# Nanobody mutations at the surface of a bacterial antibiotic biosynthesis monooxygenase

The target is a bacterial antibiotic biosynthesis monooxygenase, or possibly one domain of it: MIVEIAELRVDPARHEEFGQALTQAVADVLSKAGGYRGHSILACMETPGRYVLQVNWETLEDHTVGFRESPAFAQWRAIIGPYFAQAPHVEHFVVKDARAN

The starting nanobody, numbered sequentially like the target, is: QVQLQESGGGLVQAGGSLRLSCAVSGISVSISYMYWYRQAPGKQRELVAIITSRGNKYYADSAKGRFTISRDNTKNTVYLQMDNLKPEDTAVYYCNADDERRDYWGQGTQVTVSS

A model of the two together, with the target as the first chain:
């Protein structure tokens, strides 16, 4: 289990439109990917247009090969890529500590 | 430092062809995800084509069958061959690169298709 953290930057004037598009893209595309294990969409309170997409993957390769080399990735980039105002920043993490409740 | 520089745009008559180039420095096109986007005046930027790091190619419906993305690893350059051009293809075309950590954008090249 690993966590993808994607920082996404869009035009602040279009942040509501982007939030809807991102939510729909996760529902229609990302959530159906092999190895997908949940997500969070975080809208930065201090900086309109700054989002963090957090995705749990069973393995790193489920994201970097399974999803990113698939036709689903093309659908994903077609929906959300047009909104990017700055280069997204994507990294992967191994969870060292976590608590539910 | 990563830089992307588009070239090959210009004025062309409908039905004609153009080849866009994106010269890349600072990252390798052979292991990156490479994209072409376009933006017509007053319109949202739209995805045109993708070549993945493993070489898989995907196209928007508007480009399918007419446009071909390719890369030349020895020149570290990505191409968009555009055939059977239509006035609707008139836009600024942007090269975009993704090394799985960061995205990089070129400044764009203008394509104008006259009827």
């Amino acid at each position: 289990m690993i966590v993808e953290i994607a920082e996404l930057r869009v035009d602040p004037a279009r942040h509501e439109e982007f939030g809807q598009a991102l939510t729909q893209a996760v529902a229609d595309v990302l959530s159906k990917a092999g190895g997908y294990r949940g997500h969070s969409i975080l809208a930065c309170m201090e900086t309109p247009g700054r989002y963090v997409l957090q995705v749990n993957w069973e393995t790193l390769e489920d994201h970097t090969v399974g999803f990113r080399e698939s036709p689903a990735f093309a659908q994903w980039r077609a929906i959300i890529g047009p909104y990017f105002a700055q280069a997204p920043h994507v990294e992967h993490f191994v969870v060292k500590d976590a608590r539910a409740n | 430092q990563v830089q992307l520089q588009e070239s090959g745009g210009g004025l062309v008559q409908a039905g004609g062809s153009l080849r866009l180039s994106c010269a890349v420095s600072g990252i390798s096109v052979s292991i990156s995800y490479m994209y072409w986007y376009r933006q017509a005046p007053g319109k949202q930027r739209e995805l045109v084509a993708i070549i993945t790091s493993r070489g898989n190619k995907y196209y928007a419906d508007s480009a399918k069958g007419r446009f071909t993305i390719s890369r030349d690893n020895t020149k570290n350059t990505v191409y968009l061959q555009m055939d059977n051009l239509k006035p609707e293809d008139t836009a600024v075309y942007y090269c975009n690169a993704d090394d799985e950590r960061r995205d990089y954008w070129g400044q764009g090249t203008q394509v104008t298709v006259s009827s």

However plausible they seem, the structures and binding effects described here are computed predictions, not measurements.

## CDR2 and CDR3 across the target's helices and strand

The first variant combines Arg54Tyr in CDR2 with Arg102His in CDR3 and is predicted to be harmless, though no improvement. Like the arginine, Tyr54 rests against target Val65 and Glu69 and hydrogen-bonds to Glu69 through its backbone, while His102 still meets target His89. Nearby, binder Tyr37 takes over from Gln44 against target Pro82, and binder Glu100 gains a salt bridge to target Arg68. Neither arginine appears essential, but the starting design remains the parent sequence.

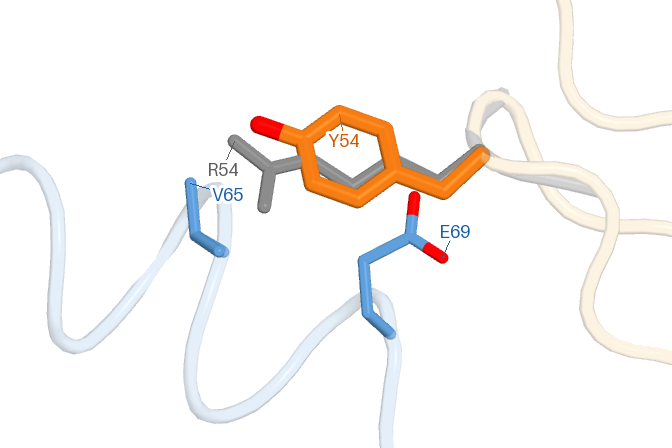
Arg54Tyr beside target Val65 and Glu69, with the old side chain gray, the new one orange and target residues blue. Only one of the repeated predictions is pictured each time, with dashes for its possible hydrogen bonds; the text counts only contacts that most of the models share.

Together, Thr52Ala, Ser53Tyr and Asp98Val are predicted to be very harmful. In the parent sequence, both CDR2 hydroxyl residues hydrogen-bond to target Glu69, and Asp98 in CDR3 forms salt bridges with target Arg68 and Arg77. Valine cannot balance those charges, nor can alanine replace a hydroxyl. The variant has no reliably modelled position on the target, so the cause is uncertain.

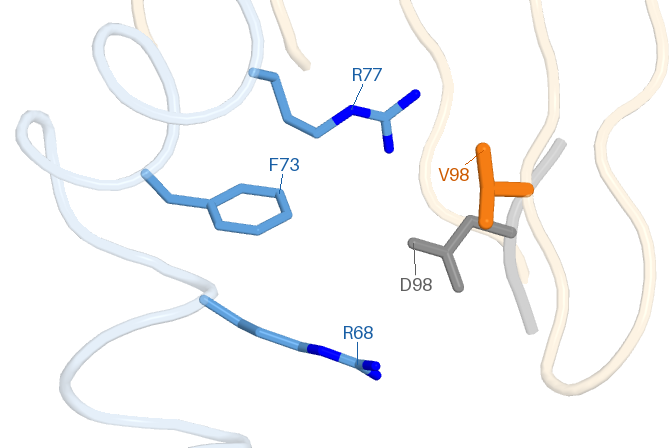
Asp98Val with target Arg68, Phe73 and Arg77.

Asn56Lys, alone in CDR2, is predicted to be harmful. The asparagine hydrogen-bonds to both the backbone and side chain of target Glu69. Lysine offers a complementary charge, but its length may fit poorly in this particular background. Without a dependable model of the complex, that remains conjecture.

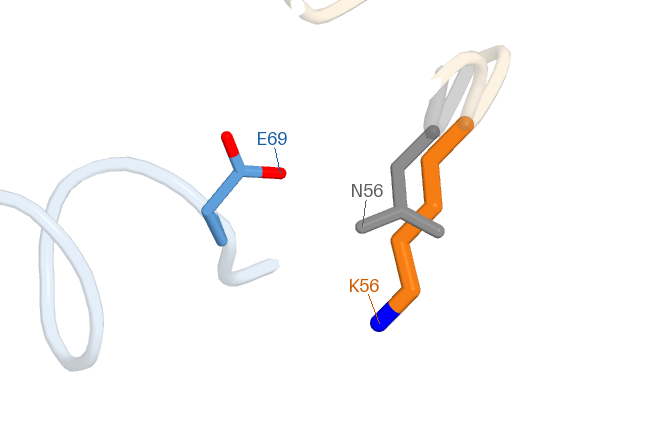
Asn56Lys near target Glu69.

For Arg54Leu, Tyr58Trp and Asp103Leu in combination, the prediction is again harmful, with no clear binding arrangement. Tyr58 in CDR2 normally hydrogen-bonds to the backbone of target Glu69 and covers Ser70, Pro71 and Ala74. Asp103 in CDR3 pairs with target Arg77 and lies against Ala87 and Pro88. Losing the hydroxyl or the acid could matter, as could placing leucine beside target Glu69.

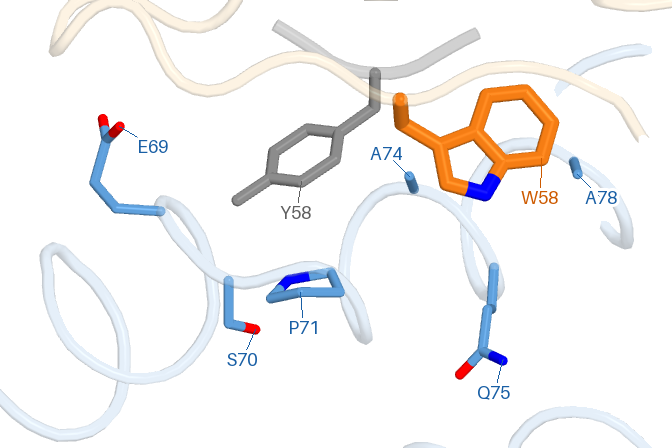
Tyr58Trp among target Glu69, Ser70, Pro71, Ala74, Gln75 and Ala78.

## The binder face opposite target Glu69 and Ala74

Pairing Tyr33Arg in CDR1 with Ile50Val in CDR2 is predicted to be very harmful. Tyr33 lies against target Arg68, Glu69 and Phe73, hydrogen-bonding to Glu69 and the Thr64 backbone, while Ile50 touches target Ala74. The new complex cannot be placed with confidence. Plausibly, arginine is repelled by target Arg68, or the shorter valine leaves a gap.

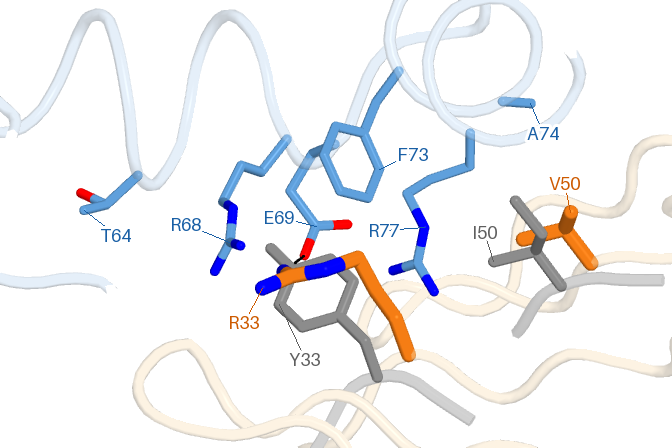
Tyr33Arg and Ile50Val with target Thr64, Arg68, Glu69, Phe73, Ala74 and Arg77.

Tyr58Val is predicted to be very harmful by itself. Valine has neither the hydroxyl to reach the target Glu69 backbone nor the broad ring to cover Ser70, Pro71 and Ala74. Although its own contacts are unresolved, this single mutation suggests that the interface depends heavily on the tyrosine.

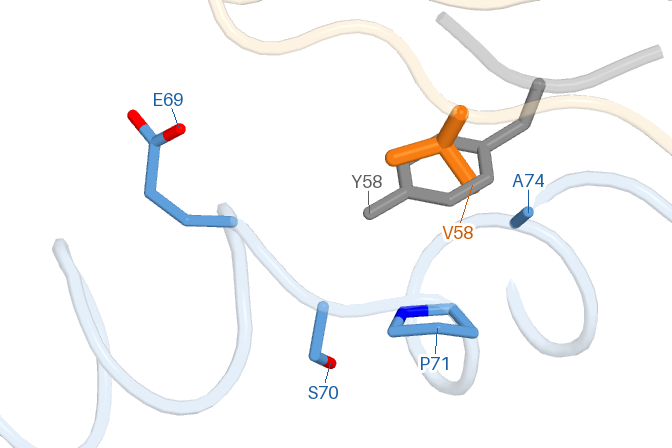
Tyr58Val opposite target Glu69, Ser70, Pro71 and Ala74.

A variant carrying Ile50Ala and, in CDR3, Arg101Pro is also predicted to be very harmful. Alanine removes most of the side chain that meets target Ala74. Proline lacks an amide hydrogen and restricts the loop, which could disrupt the backbone-to-backbone hydrogen bond between Arg101 and target Val90. No trustworthy complex emerges to distinguish these explanations.

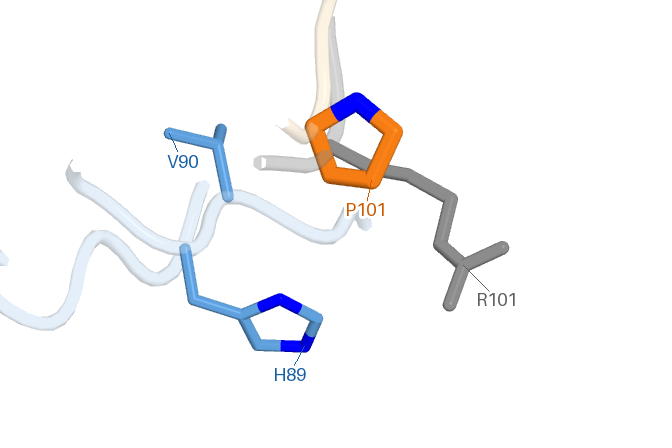
Arg101Pro next to target His89 and Val90.

With Thr52Ile and Arg102Gly, the predicted effect is very harmful and the binding geometry uncertain. Isoleucine replaces the threonine's hydrogen bond to target Glu69 with hydrocarbon, an unpromising neighbor for a carboxylate. Glycine removes the side chain lying against target His89 and may also loosen CDR3.

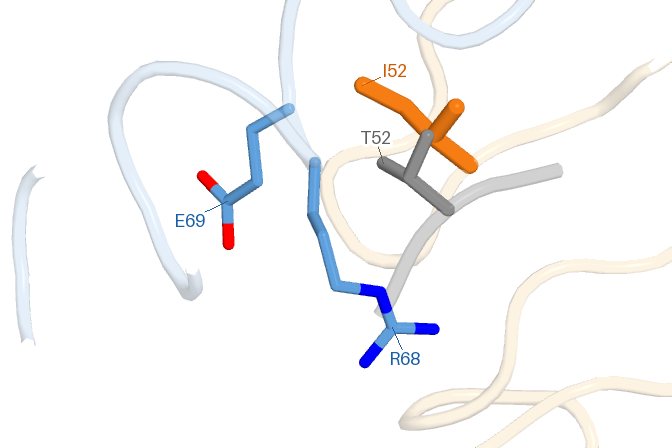
Thr52Ile near target Arg68 and Glu69.

Thr52Ser, Tyr58Phe and Glu100Asn are jointly predicted to be harmful. Serine keeps the hydroxyl but drops a methyl group beside target Glu69, and phenylalanine keeps the ring but cannot hydrogen-bond to that residue's backbone. Glu100 in CDR3 only grazes target Thr64, Arg68 and Val90. The CDR2 mutations are therefore the likelier causes, although the complex is too uncertain to confirm this.

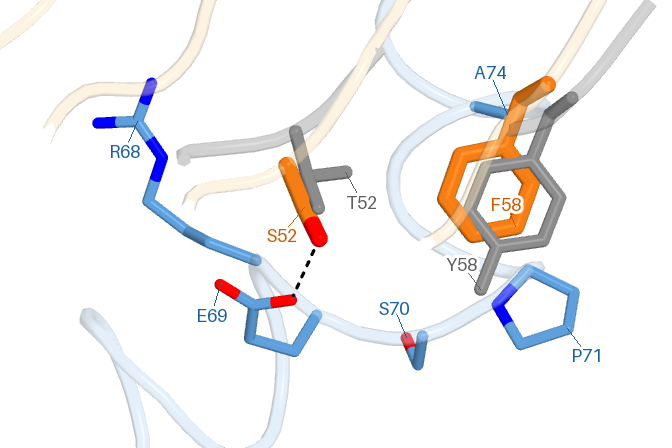
Tyr58Phe and Thr52Ser with target Arg68, Glu69, Ser70, Pro71 and Ala74.

## CDR1 and CDR2 around target Arg68 and Glu69

Ser53Lys in CDR2 is predicted to be helpful, and this variant becomes the parent sequence. The serine's hydrogen bond to target Glu69 disappears, and the lysine makes only marginal contact there. The contacts thus do not explain the gain, though a positive charge near the glutamate may be favorable at a distance.

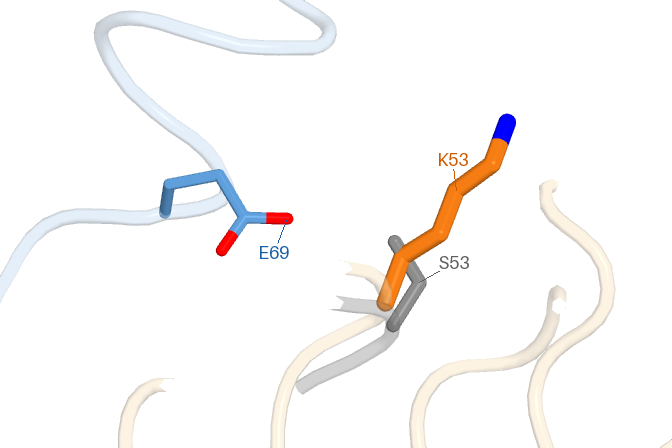
Ser53Lys beside target Glu69.

On this background, Asn56Gln, Tyr58Asn and Arg102Lys are predicted to be very harmful. Gln56 loses the hydrogen bond to target Glu69. Asn58 keeps only the contact with target Ala74, giving up Ser70, Pro71 and the Glu69 backbone. Lys102 leaves target His89 and merely brushes Ala87. All three sites lose contact, and the loss at position 58 echoes Tyr58Val.

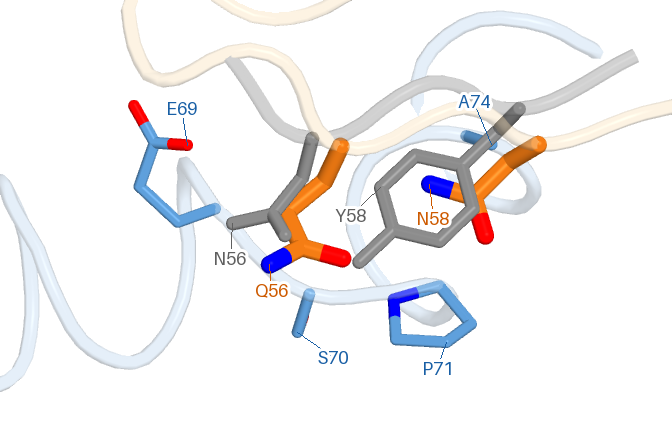
Tyr58Asn and Asn56Gln with target Glu69, Ser70, Pro71 and Ala74.

The single mutation Tyr33Asn is predicted to be very harmful. In the current parent sequence, the tyrosine leans on target Arg68 and hydrogen-bonds to Glu69 and the Thr64 backbone. Asparagine scarcely reaches target Arg68, Glu69 or Phe73, suggesting that a small polar group cannot fill the space of a ring.

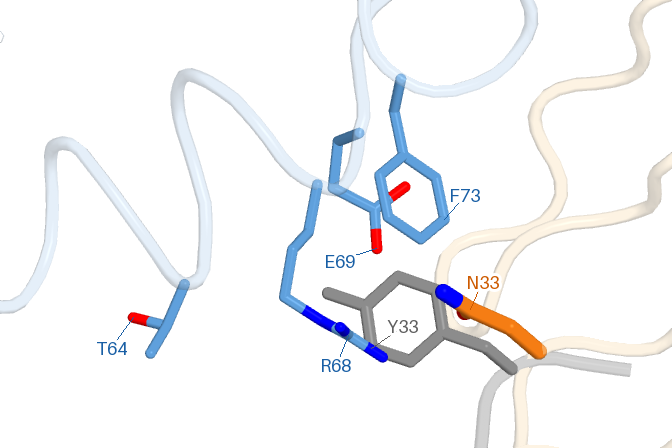
Tyr33Asn facing target Thr64, Arg68, Glu69 and Phe73.

Combining Asn56Val, Tyr58Phe and Glu100Gly is predicted to be harmful. Phe58 covers target Glu69, Ser70, Pro71 and Ala74, but the hydrogen bond to the Glu69 backbone is gone, as is the one from Asn56 to Glu69. Position 100 remains peripheral. The ring alone may be insufficient at position 58, although no variant isolates its hydroxyl.

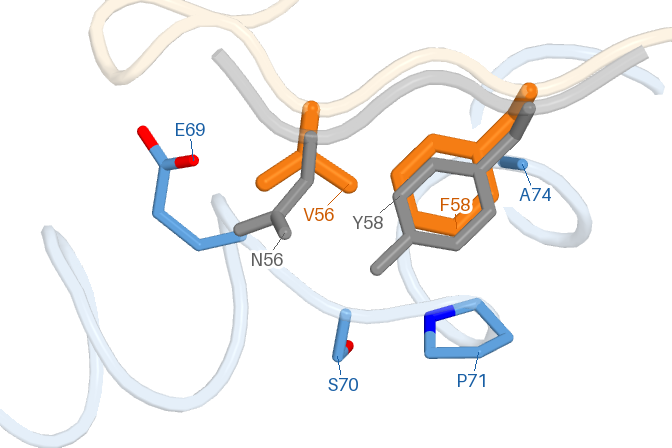
Tyr58Phe and Asn56Val alongside target Glu69, Ser70, Pro71 and Ala74.

Tyr33Trp with Glu100Gly is predicted to be very helpful, and both mutations enter the parent sequence. Tryptophan trades the tyrosine's hydrogen bonds for one to the target Arg68 backbone and lies against both Arg68 and Phe73. Its broad indole plausibly suits this arginine and aromatic surface. Gly100, like the glutamate, only skims target Arg68 and Val90. The contacts point toward Trp33, but glycine may contribute by changing the loop's flexibility.

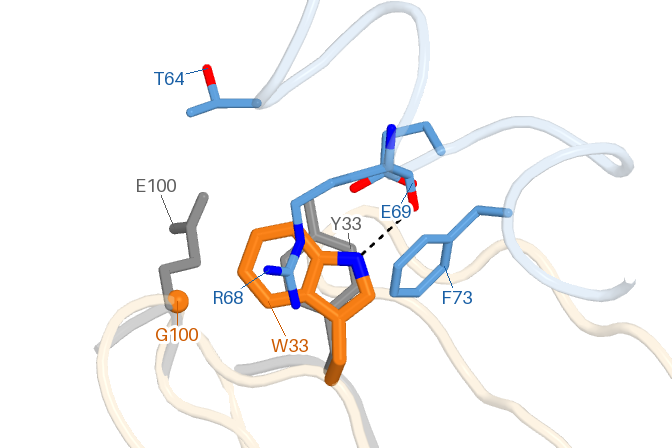
Tyr33Trp and Glu100Gly with target Thr64, Arg68, Glu69 and Phe73.

## The surface around target Phe73 and Arg77

Ile31Thr and Tyr35Leu in CDR1, together with Asn56Lys, are predicted to be helpful, and all three are carried forward. Position 31 makes no consistent target contact before or after. Leu35 stays against target Arg77 but releases Phe73, while binder Ile50 gains Phe73 and Arg77, and binder Leu47 gains target Ala74. The smaller leucine may let these neighbors settle closer. Lys56 gives up the hydrogen bond to target Glu69. Since it was predicted to be harmful alone, either its effect depends on context or the other mutations outweigh it.

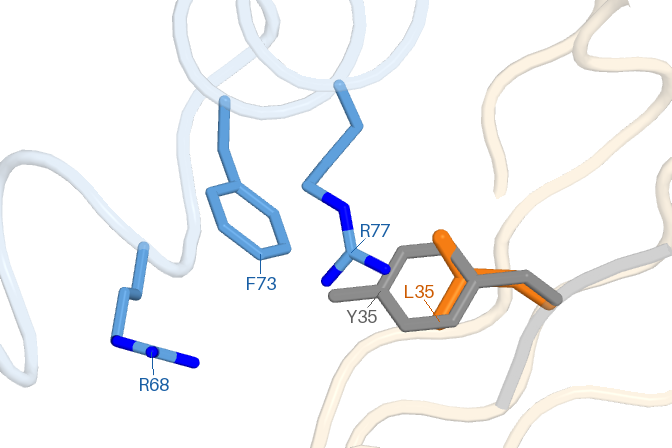
Tyr35Leu with target Arg68, Phe73 and Arg77.

Ile50Asp is predicted to be very harmful. The isoleucine now sits against target Phe73, Ala74 and Arg77, and its replacement yields no credible complex. Despite the nearby arginine, burying a carboxylate on this largely nonpolar patch is probably costly.

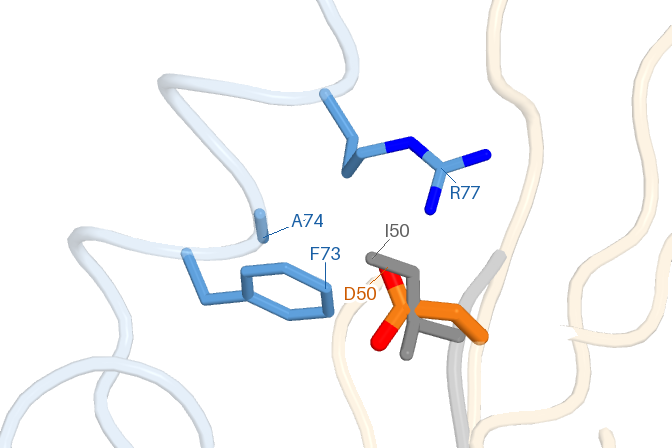
Ile50Asp, laid onto the parent sequence's pose, with target Phe73, Ala74 and Arg77.

Ile50Leu, Asp98Asn and Arg101Ile together are predicted to be very harmful, leaving the binder's placement unresolved. Leucine alters the branching against target Phe73, Ala74 and Arg77, and asparagine removes the charge paired with target Arg68 and Arg77. Ile101 could keep the backbone bond to target Val90, but not the salt bridge that Arg101 now makes with target Glu91. Any of these changes could be responsible.

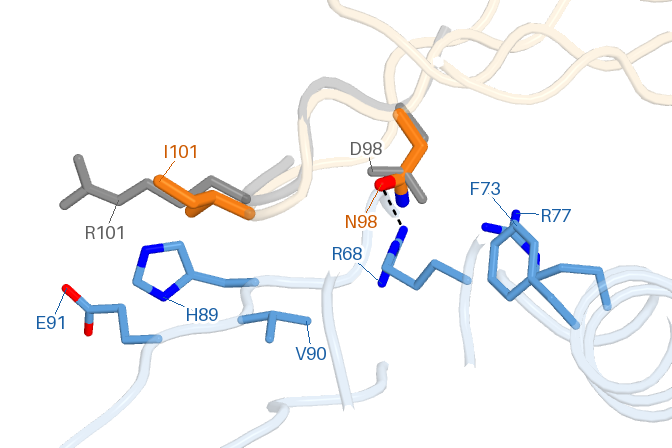
Arg101Ile and Asp98Asn with target Arg68, Phe73, Arg77, His89, Val90 and Glu91.

## What the target asks of a binder

The best design carries Ile31Thr, Tyr33Trp, Tyr35Leu, Ser53Lys, Asn56Lys and Glu100Gly. It is predicted to bind far better than the start, with a confidently modelled interface.

Its sequence is: QVQLQESGGGLVQAGGSLRLSCAVSGISVSTSWMLWYRQAPGKQRELVAIITKRGKKYYADSAKGRFTISRDNTKNTVYLQMDNLKPEDTAVYYCNADDGRRDYWGQGTQVTVSS

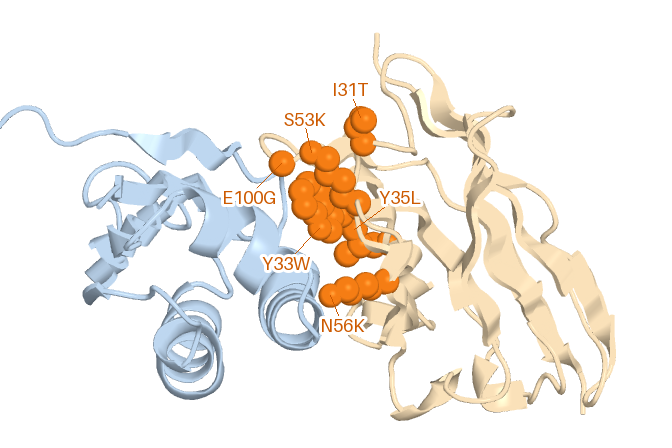
The final complex, with the target pale blue, the binder pale orange and side chains that differ from the start as orange spheres.

The predictions favor a large aromatic residue at binder position 33, preferably tryptophan, against target Arg68 and Phe73. They favor tyrosine at 58, covering target Ser70, Pro71 and Ala74 while bonding to the Glu69 backbone. Isoleucine at 50, flanked by Leu35 and Leu47, suits the patch formed by target Phe73, Ala74 and Arg77. Single mutations argue against asparagine at 33, valine at 58 and aspartate at 50.

Around these contacts, the predictions favor keeping Thr52 bonded to target Glu69, Asp98 paired with target Arg68 and Arg77, Asp103 with Arg77, and Arg101 against target Val90 and Glu91. This evidence is weaker because those positions change only in combinations. Binder Tyr37 and Asn96 also hydrogen-bond to target Arg77, but are untested.

The periphery appears more tolerant. Lysine is favored at 53, positions 54 and 102 accept tyrosine and histidine together, and Gly100 and Lys56 are accommodated in the best design. Overall, the predictions favor close aromatic and aliphatic contact with the target's helices, and disfavor removing the acids that face its arginines or putting proline where the binder meets its strand.